# Substitutions in a nanobody directed at gluconolactonase

The target is gluconolactonase from *Zymomonas mobilis*: NGSTIGKITKFSPRLDAILDVSTPIEVIASDIQWSEGPVWVKNGNFLLFSDPPANIMRKWTPDAGVSIFLKPSGHAEPIPAGQFREPGSNGMKVGPDGKIWVADSGTRAIMKVDPVTRQRSVVVDNYKGKRFNSPNDLFFSKSGAVYFTDPPYGLTNLDESDIKEMNYNGVFRLSPDGRLDLIEAGLSRPNGLALSPDETKLYVSNSDRASPNIWVYSLDSNGLPTSRTLLRNFRKEYFDQGLAGLPDGMNIDKQGNLFASAPGGIYIFAPDGECLGLISGNPGQPLSNCCFGEKGQTLFISASHNVVRVRTKTFG

The starting binder is a 125-residue nanobody: QVQLQESGGGLVQPGSSLRLSCAASGFTFSSYWMHWVRQAPGKGPEWVSTISYSGSTTNYATSVKGRFSISRDNPSKTLYLQMNSLRPEDSAVYYCARESGYDWFESGSYTFDYRGQGTQVTVSS

Computed backbone of the complex, before any changes:
């Protein structure tokens, strides 16, 4: 074993089908200013992750360790003074076109990156003529639609930013034919999101300490929400227990188990909503997002100054 | 116990250079991200620069980028700040600080559990 952190806590014997509580949480990268948005690139077998405050997209392989993949990963330099808290890229996914699709907080757009040439291009940067705030995370449907969140975290002063054009923080769906729908405008801090494997549910986290919730939206056959229910509120974990983090990134395995960042670490929820377990960092260390990689059984987790991995019994 | 001792400040003219040092003891220095923070009279603390465990990653406030350079020597448990092209607005007490966290969701600011007594830098014509 190399360096390890944290621990895994079992809340239900159902966790045993997903991972062993004795499995080490292995550190694979250190010296990261702030890790976010990991994505596994199968064609080439490497991990990419964002370092948003550094404005760098980083690459990791077992043989070479960490290297720079893109710099800048987000906003072109020079950064306009006083406008951006986080000029870099954030959430990332491999799209149906084989390119890296990026929630690019600093560029205020959904971008895509050719993984070979590293050339960047804009997918979408506005809704009805108004610029996005600072997109944070995204998730693809099987048909190639992309859901993404647009909180103000990249902008100085957040909701009160001088450059913010929308009076809401949206969740959007971009269809494969280019239709863009605003599907939720009422969340204060929409952040991570994931689809159930049958695509009947959309999970969305709200990173607001006043409403630290994970919501579940029922979707119609067009992928649009018809209702929502609360999966979990994390006020007790945040305020009473003082656990690090707020609801953040998430991912889902092939069985529909949700792996969701919240105060305390990555929580594992069964499709019926039962909380099965928790992957925690060291005390005070938030775990912000995750992705499955390698042959599908490795969970990679962004853990502040580190990136870590956990071997699972499930497939992402 | 944890101690951080800054030195190297002084009174200099605009355009001058200074090198600040911070001697660390009482903890495993190479296990922590370290920072420089400054505080001018009547103002709140201002983050200046950060450096990773190994020294391989650094970052700077926009007001000092290109003029200041942070470094560390883990064997000697010493943190440095090279300050070039000093300006009157750089006048402040400079503190080295040990990182305890980062408030990503609200302030977007680092938190610190220890800092030293500081060293005064005064830039005046």
């Amino acid at each position: 074993n190399g360096s390890t952190i944290g621990k895994i806590t079992k809340f239900s014997p159902r966790l045993d089908a997903i991972l062993d509580v004795s499995t080490p949480i292995e550190v694979i990268a250190s010296d990261i200013q702030w890790s976010e948005g990991p994505v596994w690139v199968k064609n080439g077998n490497f991990l990419l992750f964002s370092d948003p405050p550094a404005n760098i997209m980083r690459k990791w392989t077992p043989d070479a360790g960490v290297s720079i993949f893109l710099k800048p990963s987000g906003h072109a330099e020079p950064i306009p003074a006083g406008q951006f808290r986080e000029p870099g890229s954030n959430g990332m996914k491999v799209g149906p076109d084989g390119k890296i699709w990026v929630a690019d907080s600093g560029t205020r757009a959904i971008m895509k990156v050719d993984p070979v040439t590293r050339q960047r291009s804009v997918v979408v940067d506005n809704y009805k003529g108004k610029r996005f705030n600072s997109p944070n995370d995204l998730f693809f449907s099987k048909s190639g639609a992309v859901y993404f969140t647009d909180p103000p975290y990249g902008l100085t002063n957040l909701d009160e930013s001088d450059i913010k054009e929308m009076n809401y923080n949206g969740v959007f769906r971009l269809s494969p034919d280019g239709r863009l729908d605003l599907i939720e405008a009422g969340l204060s801090r929409p952040n991570g999101l994931a689809l159930s494997p049958d695509e009947t549910k959309l999970y969305v986290s709200n990173s607001d300490r006043a409403s630290p919730n994970i919501w579940v939206y029922s979707l119609d056959s067009n992928g649009l929400p018809t209702s929502r229910t609360l999966l979990r509120n994390f006020r007790k974990e945040y305020f009473d227990q003082g656990l690090a983090g707020l609801p953040d990134g998430m991912n889902i395995d092939k069985q529909g188990n949700l792996f969701a960042s919240a105060p305390g670490g990555i929580y594992i929820f069964a499709p019926d909503g039962e909380c099965l377990g928790l992957i925690s960092g060291n005390p005070g260390q938030p775990l912000s997002n995750c992705c499955f990689g390698e042959k599908g059984q490795t969970l990679f987790i962004s853990a502040s100054h580190n990136v870590v991995r956990v071997r699972t019994k499930t497939f992402g | 116990q944890v101690q951080l001792q800054e030195s190297g400040g002084g009174l200099v003219q605009p355009g001058s250079s200074l090198r600040l040092s911070c001697a660390a003891s009482g903890f495993t220095f190479s296990s922590y991200w370290m920072h420089w923070v400054r505080q001018a009279p009547g103002k709140g603390p201002e983050w200046v620069s950060t450096i990773s465990y190994s020294g391989s990653t650094t970052n700077y406030a926009t007001s000092v980028k290109g003029r200041f350079s942070i470094s560390r020597d883990n064997p000697s448990k010493t943190l440095y700040l090279q300050m070039n092209s000093l300006r009157p607005e750089d006048s402040a007490v400079y503190y080295c600080a040990r990182e305890s966290g980062y408030d990503w969701f609200e302030s977007g600011s680092y938190t610190f559990d220890y800092r030293g007594q500081g060293t005064q830098v005064t830039v005046s014509s």

Residues are numbered sequentially along each chain, not by an antibody scheme. Every effect reported here is computed from a predicted structure; nothing is measured.

The site consists mostly of target loops. On one side, the binder's Trp33, in CDR1, lies against target Asp31, Ile32, Gln33 and His305, while CDR2 surrounds Asp31 with hydrogen bonds. On the other, CDR3 rests Tyr102 on target Trp34 and places Trp104 and Phe105 against target Tyr153. Each mutant is built from, and compared with, the best design so far, called the template.

## Substituting Ser50 and Ser57

The mutant with serine in place of both Thr50 and Thr57 is predicted to bind slightly less strongly. Position 50 has no lasting target contact with either residue. Thr57 hydrogen-bonds to the backbone of target Asp31, whereas Ser57 only grazes that residue, which may explain the loss. The template is kept.

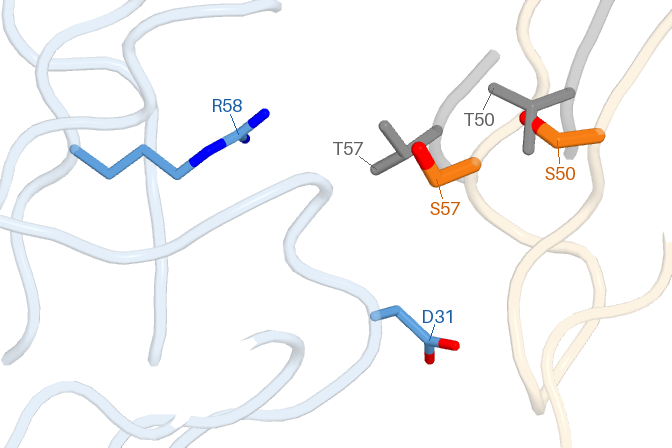
Serine in place of Thr50 and Thr57, with old side chains gray, new ones orange, and target Asp31 and Arg58 blue. Dashes in these pictures mark polar contacts in a single prediction; the text follows the consensus of the predictions, so the two can differ.

## Substituting Ser50, Arg104 and Glu107

With serine in place of Thr50, arginine in place of Trp104 and glutamate in place of Ser107, the modelled interaction is essentially undisturbed. Arg104 trades tryptophan's packing against target Glu86 and Tyr153 for contact with Trp34 and salt bridges to Glu36 and Glu86. Glu107 pairs with target Arg209. Charged groups must shed water to pair, so gains and costs may cancel. The template stays.

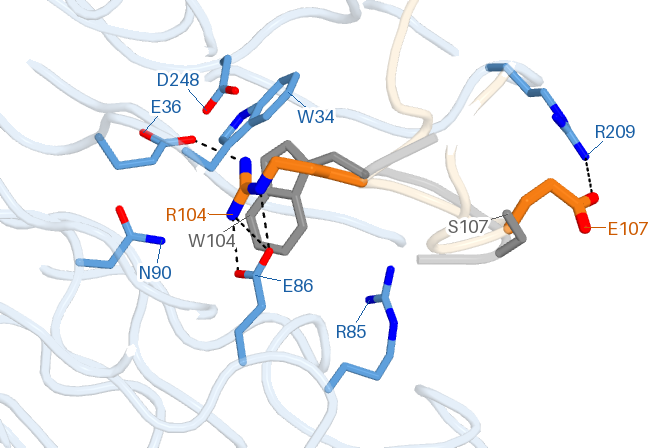
Arginine in place of Trp104 and glutamate in place of Ser107, with target Glu36, Glu86 and Arg209.

## Substituting Asn31, Val50, Arg104 and Tyr111

Asparagine in place of Ser31, valine in place of Thr50, arginine in place of Trp104 and tyrosine in place of Thr111 are expected to leave the nanobody binding far more tightly. Arg104 now bridges to target Asp248 as well as Glu36 and Glu86, an acidic cluster whose charge tryptophan cannot offset. Val50 brushes target Gln33, while Asn31 and Tyr111 make no persistent contact. The fuller charge pairing is a plausible cause, although no substitution is isolated. This mutant becomes the template.

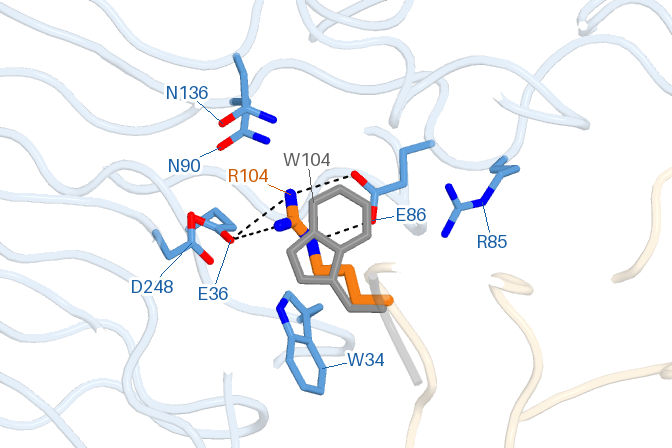
Arginine in place of Trp104, with target Trp34, Glu36, Glu86 and Asp248.

## Substituting Ser57, Tyr62 and Tyr105

The mutant with serine in place of Thr57 and tyrosine in place of both Thr62 and Phe105 is predicted to bind about as well. Tyr105 retains phenylalanine's packing and adds a hydrogen bond to target Asp248, but Ser57 lacks the bond Thr57 makes to target Arg58 in this template. Framework residue 62 shifts from target Ala81 to Ile79. These changes may offset one another, and none is adopted.

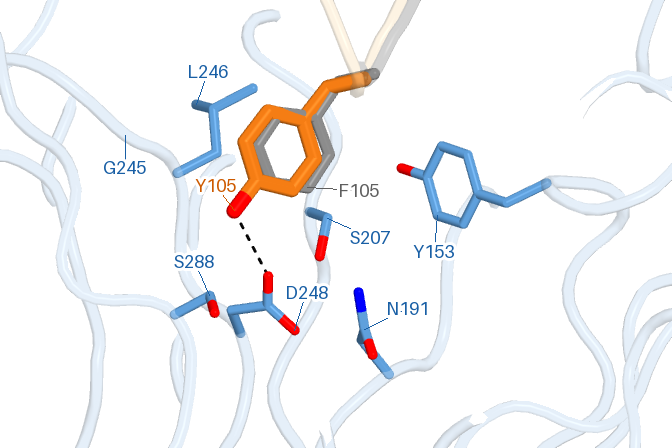
Tyrosine in place of Phe105, with target Tyr153, Leu246 and Asp248.

## Substituting Ser57, Tyr105 and Asp106

Serine in place of Thr57, tyrosine in place of Phe105 and aspartate in place of Glu106 together destabilize the modelled complex. Again the hydrogen bond to target Arg58 is lost and one to Asp248 is gained. The binder's Asp106 and Asp103 both acquire salt bridges to target Arg209, so the contacts do not readily explain the decline. The template stands.

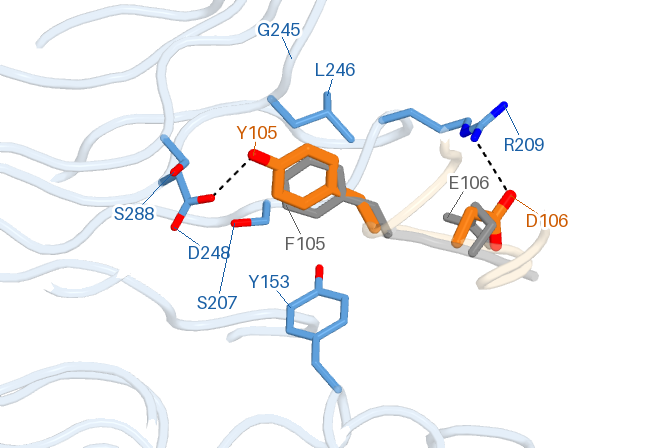
Tyrosine in place of Phe105 and aspartate in place of Glu106, with target Arg209 and Asp248.

## Substituting Gln33, Leu53, Tyr59 and Phe106

The mutant with glutamine in place of Trp33, leucine in place of Tyr53, tyrosine in place of Asn59 and phenylalanine in place of Glu106 is predicted to bind far less strongly. It cannot be placed reliably on the target, so its contacts are unknown. In the template, Trp33 and Tyr53 cover target Asp31 and His305, and Asn59 hydrogen-bonds to target Gln33 and the Pro53 backbone. Losing both rings and this polar link may loosen that side of the interface. The mutant is discarded.

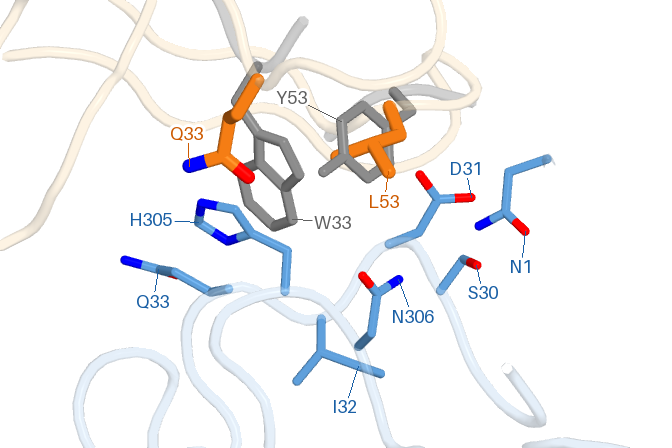
Glutamine in place of Trp33 and leucine in place of Tyr53, with target Asp31, Ile32, Gln33 and His305.

## Substituting Tyr54, Glu57 and Phe104

With tyrosine in place of Ser54, glutamate in place of Thr57 and phenylalanine in place of Arg104, the computed interaction is severely undermined. No trustworthy binding geometry emerges. Phenylalanine cannot reproduce arginine's salt bridges, and the other substitutions put bulk and negative charge where small hydroxyl residues bond to target Asp31. Any of these could be responsible, and the template is retained.

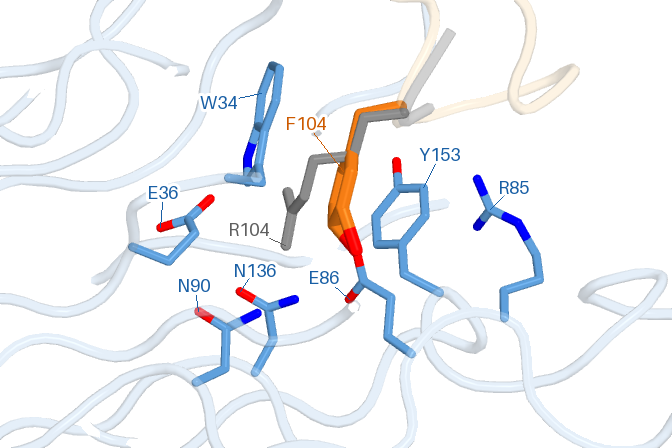
Phenylalanine in place of Arg104, with target Trp34, Glu36 and Glu86.

## Substituting Ile50, Ser57, Lys104 and Tyr105

Isoleucine in place of Val50, serine in place of Thr57, lysine in place of Arg104 and tyrosine in place of Phe105 are expected to leave the nanobody binding slightly more tightly. The larger Ile50 settles against target Gln33, and Tyr105 hydrogen-bonds to target Asp248. Lys104 keeps the bridges to target Glu36 and Asp248 but not Glu86, and Ser57 loses target Arg58. The gains seem narrowly to outweigh the losses. This mutant becomes the template.

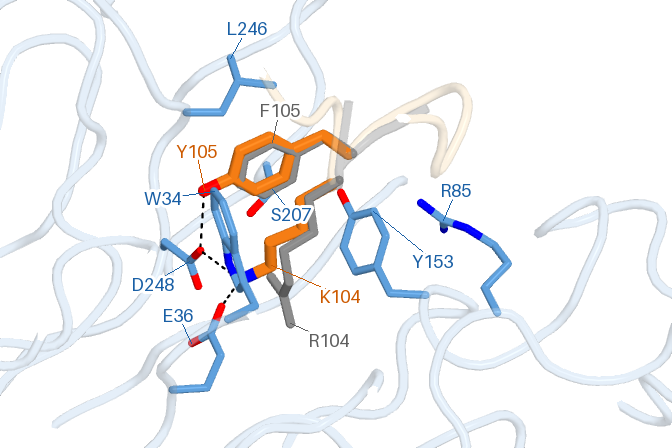
Tyrosine in place of Phe105 and lysine in place of Arg104, with target Glu36, Tyr153 and Asp248.

## Substituting Thr54

The mutant with threonine in place of Ser54 is predicted to bind about as well. Threonine preserves the hydrogen bonds to target Asp31 and adds some packing, while the binder's Lys65 loses its bridge to target Glu77. The extra methyl group appears tolerated, but Ser54 stays.

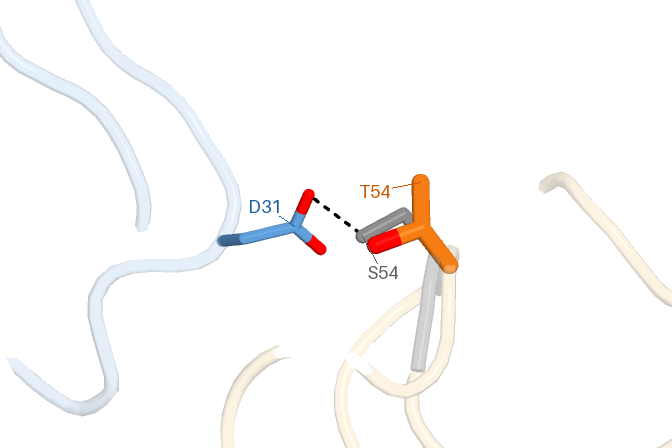
Threonine in place of Ser54, with target Asp31.

## Substituting Arg104 and Ala107

Arginine in place of Lys104 and alanine in place of Ser107 slightly destabilize the modelled complex. Here arginine gains target Glu86 but loses Asp248, while residue 107 still only skims target Arg85. This suggests that Asp248 is the more valuable partner, though an effect of alanine cannot be excluded. The template is unchanged.

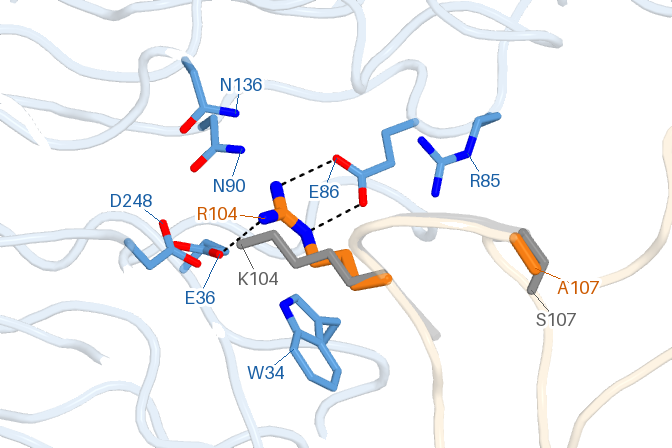
Arginine in place of Lys104 and alanine in place of Ser107, with target Arg85, Glu86 and Asp248.

## Substituting Thr57

The mutant with threonine in place of Ser57 is predicted to bind about as strongly. Both residues hydrogen-bond to the backbone of target Asp31, so either seems adequate while that bond persists. The template keeps serine.

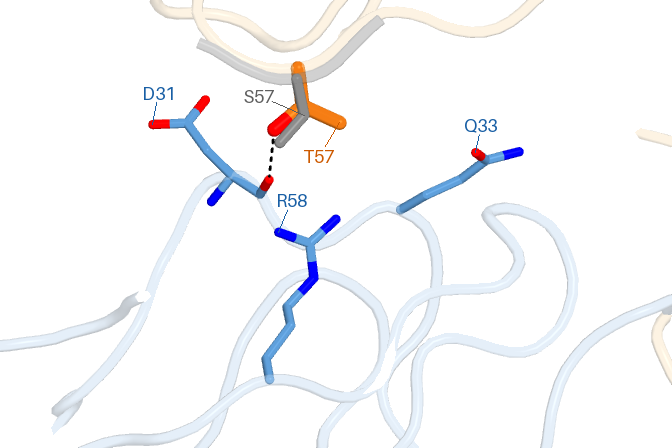
Threonine in place of Ser57, with target Asp31, Gln33 and Arg58.

## Substituting His54, Phe102 and Lys105

With histidine in place of Ser54, phenylalanine in place of Tyr102 and lysine in place of Tyr105, the computed interaction is greatly weakened. His54 scarcely reaches target Asp31, and binder residues 53, 54 and 57 all lose their hydrogen bonds to it, although Ser56 gains one. Phe102 still rests on target Trp34. Lys105 forms a salt bridge to target Asp248 but packs less broadly than the ring. Disrupted CDR2 bonding and reduced packing are both plausible causes. The mutant is set aside.

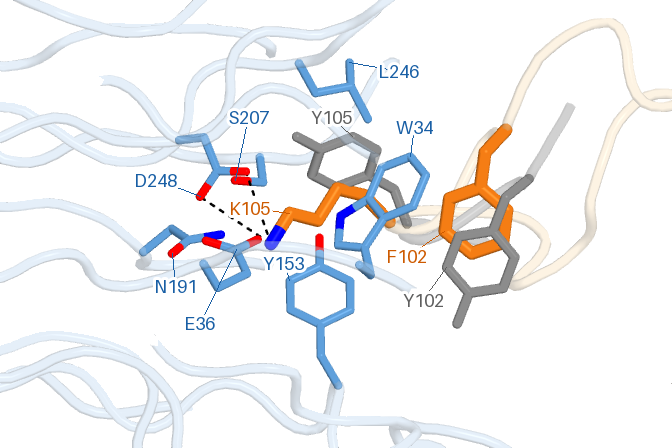
Lysine in place of Tyr105 and phenylalanine in place of Tyr102, with target Trp34, Tyr153 and Asp248.

## Substituting Tyr101, Arg104 and Thr111

Tyrosine in place of Gly101, arginine in place of Lys104 and threonine in place of Tyr111 are expected to leave the nanobody binding about as tightly. Positions 101 and 111 have no regular target partner before or after. Arg104 adds target Glu86 while holding Glu36 and Asp248, but Asn59 loses its bond to target Pro53, perhaps cancelling the gain. The template stays.

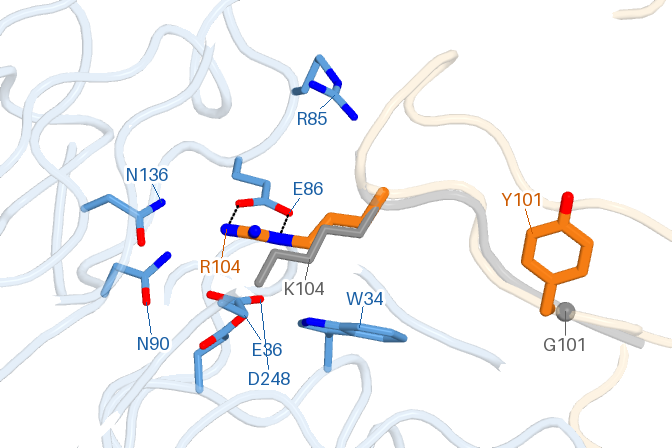
Arginine in place of Lys104 and tyrosine in place of Gly101, with target Glu36, Glu86 and Asp248.

## Substituting Arg53, Thr57 and Arg104

The mutant with arginine in place of both Tyr53 and Lys104, and threonine in place of Ser57, is predicted to bind better. Arg53 and Thr57 maintain the existing hydrogen bonds to target Asp31. Arg104 adds target Glu86 to Glu36 and Asp248, this time with no contact lost elsewhere. That may account for the improvement, but the three substitutions cannot be separated. This mutant becomes the template.

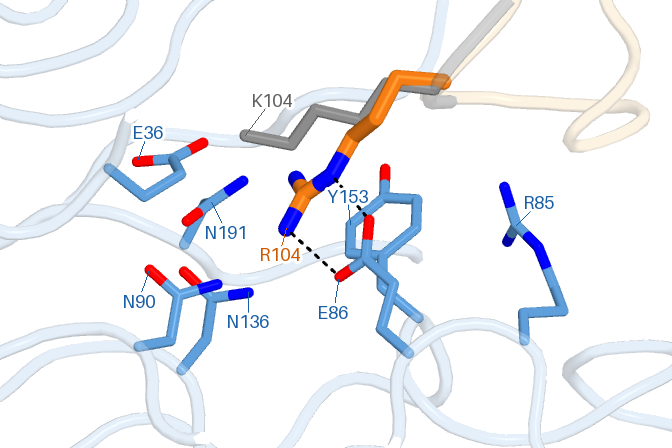
Arginine in place of Lys104, with target Glu36, Arg85 and Glu86.

## Substituting Ser101

Serine in place of Gly101 slightly destabilizes the modelled complex. Neither residue consistently touches the target, so contacts offer no explanation. The template keeps glycine.

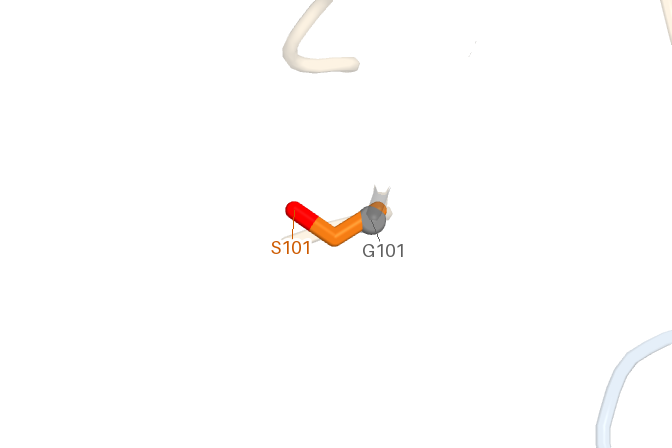
Serine in place of Gly101, with no target residue near enough to be drawn.

## The resulting design and what the target favors

The best design is the template formed with Arg53, Thr57 and Arg104, and it is predicted to bind far better than the starting nanobody. It differs from the start by Asn31, Ile50, Arg53, Arg104, Tyr105 and Tyr111, and its interface is modelled with confidence.

Its sequence is: QVQLQESGGGLVQPGSSLRLSCAASGFTFSNYWMHWVRQAPGKGPEWVSIISRSGSTTNYATSVKGRFSISRDNPSKTLYLQMNSLRPEDSAVYYCARESGYDRYESGSYYFDYRGQGTQVTVSS

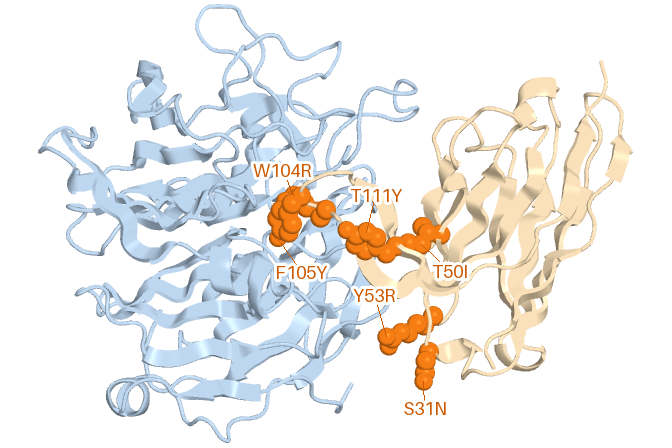
The final complex, with the target pale blue, the binder pale orange and side chains that differ from the start as orange spheres.

In CDR3, the predictions favor a long, positively charged side chain at position 104, ideally an arginine reaching target Glu36, Glu86 and Asp248 together. Mutants whose arginine misses Asp248 show no gain. At position 105 they favor an aromatic ring against target Tyr153 and Leu246, with tyrosine also bonding to Asp248.

Around target Asp31 and Gln33, the favored designs keep the binder's Trp33 and Asn59, small hydroxyl residues at 52, 54 and 57, and a branched hydrophobic residue at 50. Position 53, which bonds through its backbone, accepts tyrosine or arginine.

The predictions disfavor combinations that remove Trp33, put bulky or acidic residues at 54 or 57, or take away the charge at 104 or the ring at 105, although none of these changes is examined alone. Added salt bridges to target Arg209 come with no predicted benefit.